Substitutions in a minibinder against an enterococcal Uup C-terminal domain protein

The target is an ABC transporter Uup C-terminal domain-containing protein from an unclassified Enterococcus.

Target sequence, possibly one domain of the protein: MTNHTDDLDNIVANIQQLGQLRDRLQRLEETDYMIAYHKGYSNSGATLDEVQAEMAALAEEIAVLESQIEDTAW

Starting binder sequence: SEERRRLRQELKLLEAEAADLAKYYRIIFEKLAATPPGRNEKLIEFYRRLLEKISERAAEVAAEIEEIIKKLNQ

This is the structural model for those sequences.
């Protein structure tokens, strides 16, 4: 156990951030990936490889944040 | 419309947060239920306070969701 007040606020804030990252990942999957797959580039000008790299980075960031939440909550 | 699209995007974000809040509520609830009383009172109190914090945020998120749904139904 560490500082209770800071830990509680941090856990809830991290859960909110987790939702933001999942939403961004979902939008990349549903929109940017499909556009880049069909046209060769997304609306932002990213190639399919660049979109896939961003999706992988978000998935990793999500996994790290989940681990942080669980480590603090335990 | 532009506003309706923005509201639907915000709704998806809030629903993602609500799902994560429910997931972690369930995990912590199970941890609390599995924690023997008598020798773990600081840990039990931490779990209780964490459940309370998650529930408070969940109520805020639910209220925001309801407000968006009302606007979408106008």
């Amino acid at each position: 156990m560490t500082n209770h007040t800071d830990d509680l606020d941090n856990i809830v804030a991290n859960i909110q951030q987790l939702g933001q990252l999942r939403d961004r990942l979902q939008r990349l999957e549903e929109t940017d990936y499909m556009i880049a797959y069909h046209k060769g580039y997304s609306n932002s000008g990213a190639t399919l490889d660049e979109v896939q790299a961003e999706m992988a980075a978000l998935a990793e960031e999500i996994a790290v944040l989940e681990s942080q939440i669980e480590d603090t909550a335990w | 419309s532009e506003e309706r699209r923005r509201l639907r995007q915000e709704l998806k974000l809030l629903e993602a947060e609500a799902a994560d809040l429910a997931k972690y509520y369930r995990i912590i609830f199970e941890k609390l239920a599995a924690t023997p009383p008598g020798r773990n009172e600081k840990l039990i109190e931490f779990y209780r306070r964490l459940l309370e914090k998650i529930s408070e945020r969940a109520a805020e998120v639910a209220a925001e969701i309801e407000e968006i749904i009302k606007k979408l139904n106008q």

Every structure and binding outcome here is computed, and none has been measured.

Trial 1 makes F46E in the binder's second helix, where the phenylalanine rests against target H4, L8 and A73. In this binder, F46E is predicted to impair binding, so the starting design remains the baseline. The variant cannot be placed reliably on the target, probably because a carboxylate is a poor replacement for a ring on this largely nonpolar patch.

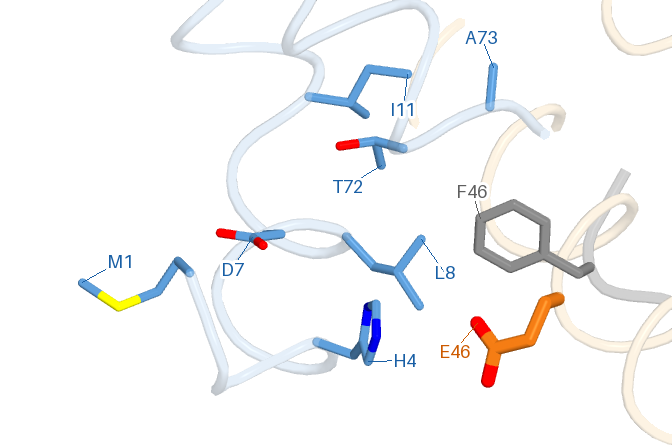
F46E near target M1, H4, D7, L8, I11, T72 and A73, with the old side chain gray, the new one orange and target residues blue. Each close-up shows one of several predicted models, with close polar atoms joined by dashes; the text goes by what most predictions agree on, which may be fewer bonds.

Trial 2 pairs A16V with D20N in the first helix. A16 grazes target G19, while D20 lies against target L18 and forms a salt bridge with R22. The prediction for the pair is strongly unfavorable, and it is dropped. No dependable binding mode emerges. Losing the salt bridge or adding a β-branched valine to the helix could contribute, but the effects are not separated.

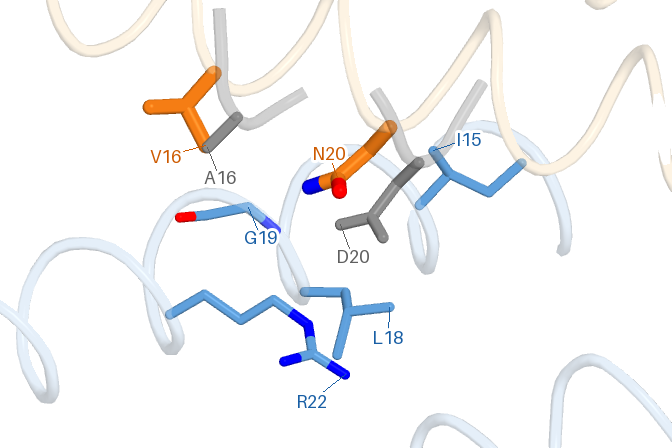
A16V and D20N with target I15, L18, G19 and R22.

Trial 3 combines K12S and I28F, both in the first helix. K12 only brushes target D23 and E30, as I28 does target A73. The variant is predicted to bind tighter than the baseline and replaces it. S12 hydrogen bonds to target D23, and F28 reaches target I11, I69 and A73. Nearby, binder F46 gains target I11, and binder Y47 takes over from L50 against target A73. Better nonpolar coverage and the hydrogen bond may both help.

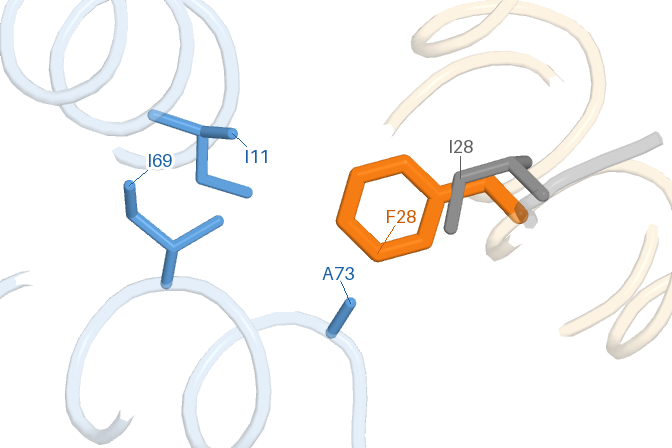
I28F with target I11, I69 and A73.

Trial 4 makes Y47F at a second-helix position touching target A73. The substitution has essentially no effect on predicted binding and is not kept. F47 holds the same contact, and binder K31 picks up target W74. The tyrosine hydroxyl appears dispensable.

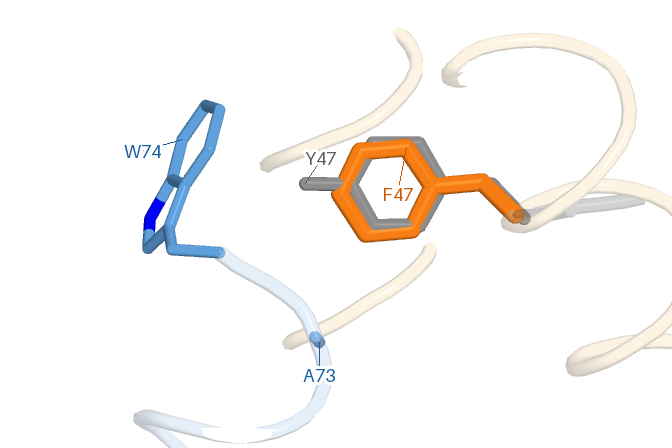
Y47F with target A73 and W74.

Trial 5 brings together F28Y and F46H. Both phenylalanines contact target I11 and A73, with F28 also on target I69 and F46 on target L8. The computed effect is unfavorable, and the baseline stands. Y28 loses target I69, and H46 trades its former partners for target W74. Both rings become more polar, which plausibly suits this hydrophobic surface less well.

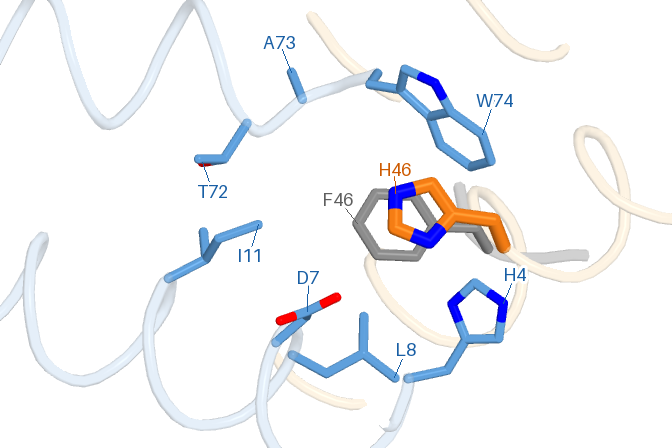
F46H with target H4, D7, L8, I11, T72, A73 and W74.

Trial 6 makes R57H in the second helix, where arginine leans on target V12. Variant and baseline are expected to bind about equally, so R57 stays. Histidine keeps that contact and hydrogen bonds to target Q16, but binder E17 loses its hold on the same glutamine. The gain and loss may cancel.

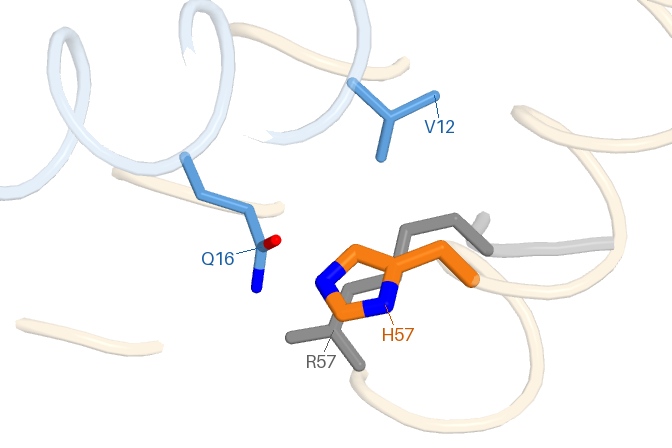
R57H with target V12 and Q16.

Trial 7 makes D20L, replacing the aspartate that touches target L18 and pairs with target R22. Introducing leucine improves predicted binding, and it joins the baseline. L20 lies against both target residues, although the salt bridge is gone, as is one between binder K23 and target E66. Nonpolar contact with the target's leucine and arginine stem seems worth more here than those charge pairs.

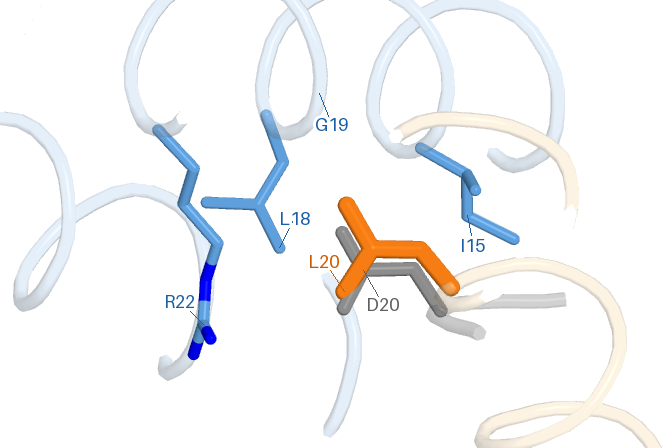
D20L with target I15, L18, G19 and R22.

Trial 8 combines L20R with I54W. L20 contacts target L18 and R22, and I54, in the second helix, contacts target I15. The modelled result is strongly unfavorable, and neither is kept. The variant has no trustworthy placement, so contacts offer no explanation. Repulsion from target R22 and crowding by the tryptophan are both possible.

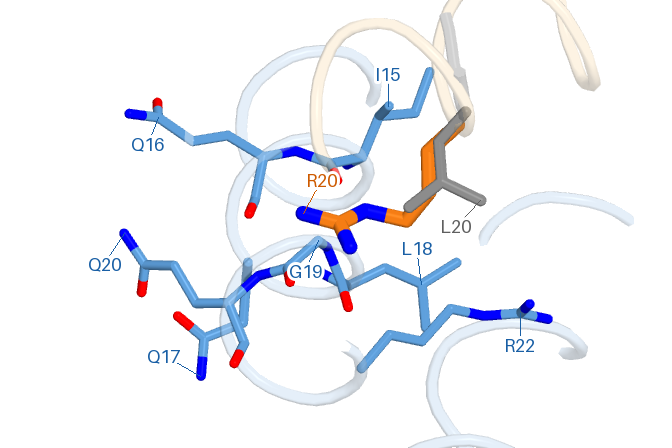
L20R, with the variant laid onto the earlier design's pose, near target I15, L18, G19 and R22.

Trial 9 makes E17N and K53E. E17, in the first helix, rests on target Q16, while K53, in the second, touches target L8 and forms a salt bridge with D9. The variant is predicted to bind more weakly than the baseline, which is retained. N17 makes only glancing contacts, and E53 shifts to target V12 with its charge close to target D9. Turning attraction into repulsion is a likely cost, though E17N may share the blame.

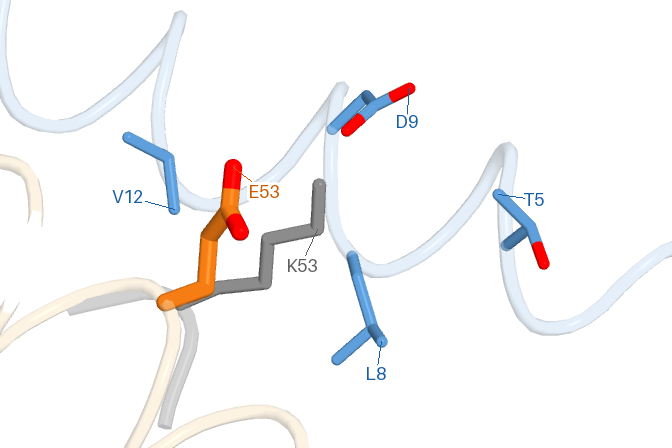
K53E with target T5, L8, D9 and V12.

Trial 10 pairs L13F with F28Y. L13, in the first helix, sits against target Q20 and D23, and F28 in this baseline contacts target A73. Together they impair predicted binding and are set aside. F13 loses target Q20, while Y28 keeps its contact and hydrogen bonds to the backbone of target I69. That bond may not repay the cost of taking a hydroxyl out of water, but neither substitution is tested alone.

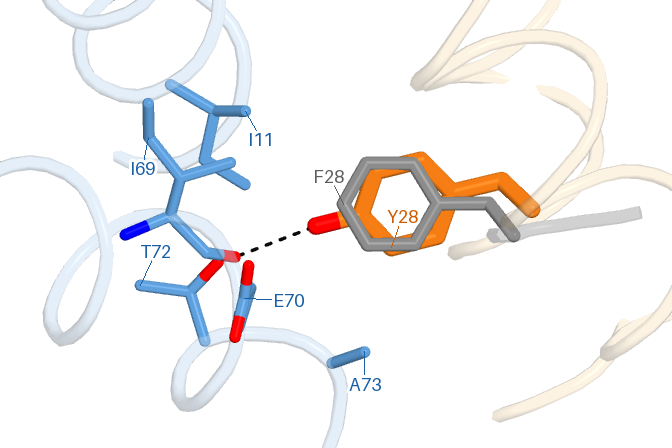
F28Y with target I11, I69, E70, T72 and A73.

Trial 11 makes A16Q and Y24R in the first helix. A16 skims target G19, and Y24 covers target I15, L18 and I69. The prediction is strongly unfavorable, leaving the baseline unchanged. The binder docks differently, with Q16 finding no stable partner and R24 reaching target I11 and the backbone of T72, A73 and W74. Losing an aromatic anchor could explain the shift.

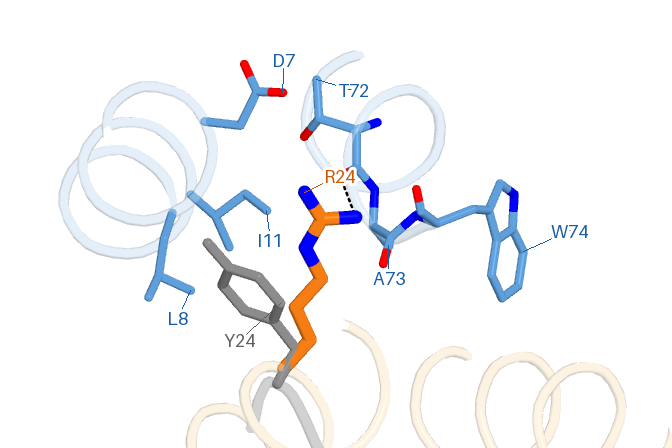
Y24R, with the old binder laid onto the new pose, near target D7, L8, I11, T72, A73 and W74.

Trial 12 combines A16L, beside target G19, with F28W, against target A73. Variant and baseline are predicted to bind about the same, and the baseline stays. L16 reaches target R22 and D23, and W28 spreads over target I11, I15, I69 and A73. However, binder S12 loses its bond to target D23, and binder I54 loses target I15. The larger side chains may simply take over their neighbors' contacts.

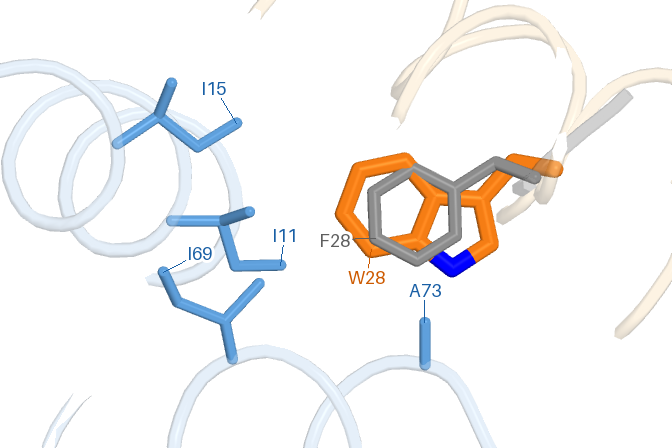
F28W with target I11, I15, I69 and A73.

Trial 13 makes L20W and L21I. L20 contacts target L18 and R22, and the adjacent L21 contacts target I15. These substitutions are expected to impair binding and are not carried forward. W20 hydrogen bonds to the backbone of target L18 and extends to I62 and E66, but I21 scarcely reaches target I15, and binder Y24 loses target L18. Looser central packing may outweigh the additions, which include the restored salt bridge from binder K23 to target E66.

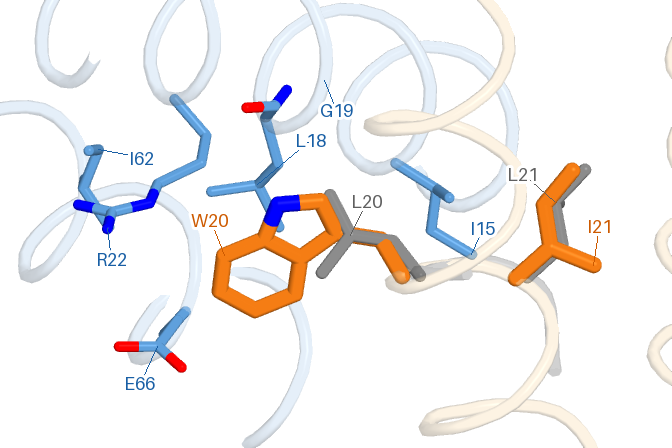
L20W and L21I with target I15, L18, G19, R22, I62 and E66.

Trial 14 pairs L13V with I54A, at positions that touch target Q20 and D23 and target I15, respectively. The computed effect is roughly neutral, and the baseline holds. V13 keeps both partners, A54 only grazes target V12, and binder K31 gains target W74. Full side-chain bulk appears unnecessary at these positions, unless the changes offset each other.

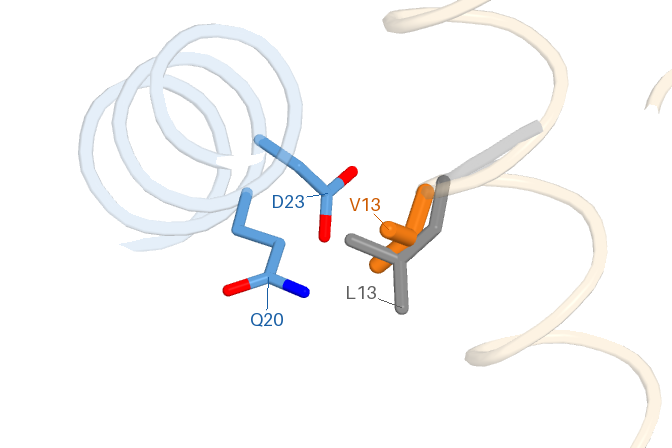
L13V with target Q20 and D23.

Trial 15 makes E17S and R57E, replacing residues that rest on target Q16 and V12, respectively. The variant is modelled as binding more weakly than the baseline and is discarded. S17 hardly reaches the target, while E57 keeps target V12 and hydrogen bonds to Q16. Lost packing at position 17 or the charge reversal facing an acidic target could be responsible.

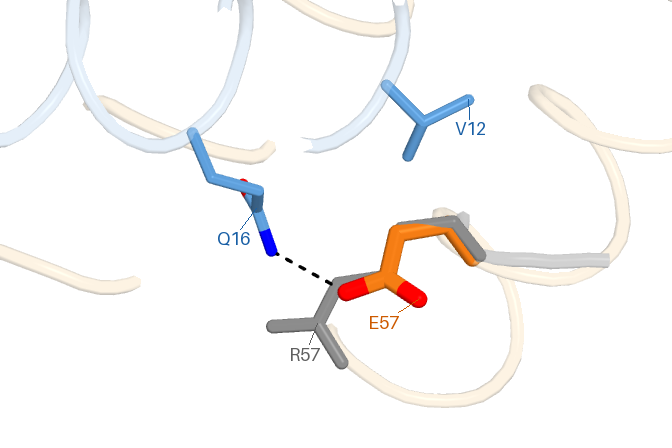
R57E with target V12 and Q16.

Trial 16 combines L13F with K53P. L13 touches target Q20 and D23, and K53 engages target L8 and D9. In this binder the pair impairs predicted binding, so both are dropped. F13 keeps its partners, but binder S12 loses its bond to target D23. P53 gives up the salt bridge and merely brushes target I11 and V12. Proline may also distort the second helix.

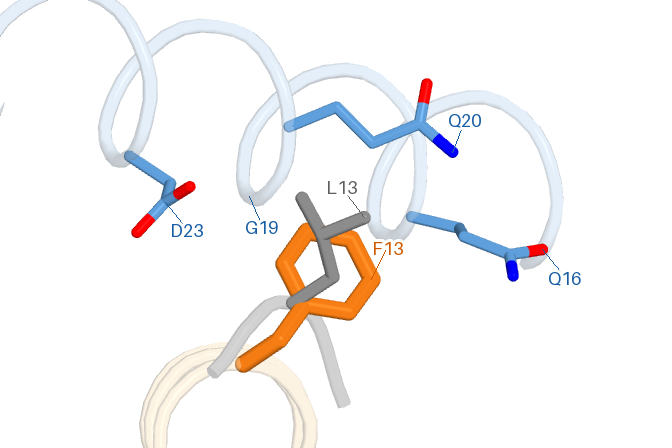
L13F with target Q16, G19, Q20 and D23.

Trial 17 makes K31R and R57K. K31, in the first helix, has no consistent partner, and R57 contacts target V12. The prediction is favorable, and both enter the baseline. R31 hydrogen bonds to the backbone of target E70 and T72 and lies against W74. K57 touches target V12 and Q16, and binder E17 gains hydrogen bonds to target Q16 and Q20. Arginine plausibly suits the free carbonyls where the target helix ends, but either substitution could supply the gain.

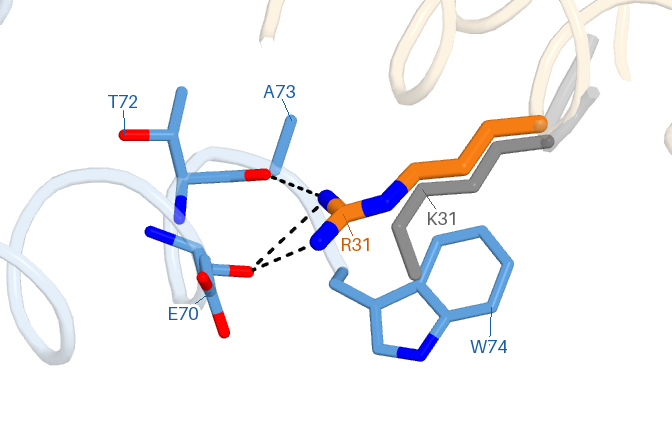
K31R with target E70, T72, A73 and W74.

The best design carries K12S, D20L, I28F, K31R and R57K, and is predicted to bind far better than the starting one.

Final binder sequence: SEERRRLRQELSLLEAEAALLAKYYRIFFERLAATPPGRNEKLIEFYRRLLEKISEKAAEVAAEIEEIIKKLNQ

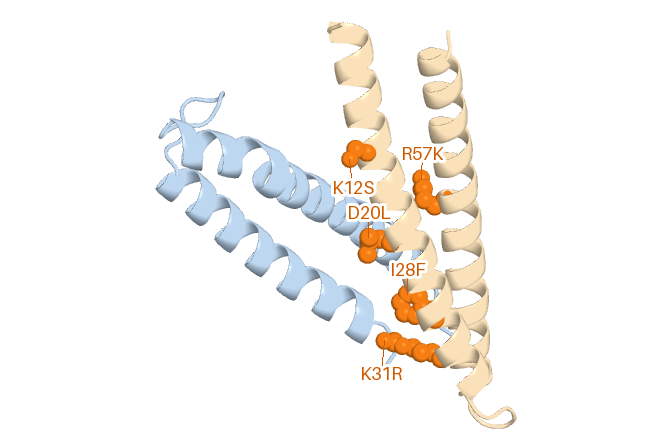
The final complex, with the target pale blue, the binder pale orange and side chains that differ from the start as orange spheres.

The predictions favor a hydrophobic center, with binder L20, L21, Y24 and F28 covering target I15, L18 and I69, and binder F46 and L50 covering target L8, I11 and A73. Leucine at position 20 is the only gain traced to a single substitution. Around this center, the favored binder has a positive residue at 53 for target D9, arginine at 31 for the target's C-terminal backbone, serine at 12 for target D23, glutamate at 17 for target Q16 and Q20, and lysine at 57 along target V12 and Q16. Binder positions 47 and 57 tolerate some variation, and 54 may too.

The predictions disfavor glutamate at binder position 46. With less certainty, because the substitutions come in pairs, they also disfavor more polar rings at 28 and 46, arginine at 20 or 24, asparagine or tryptophan at 20, phenylalanine at 13, shorter side chains at 17, and glutamate or proline at 53. Extra bulk brings no predicted benefit where existing contacts are lost in exchange.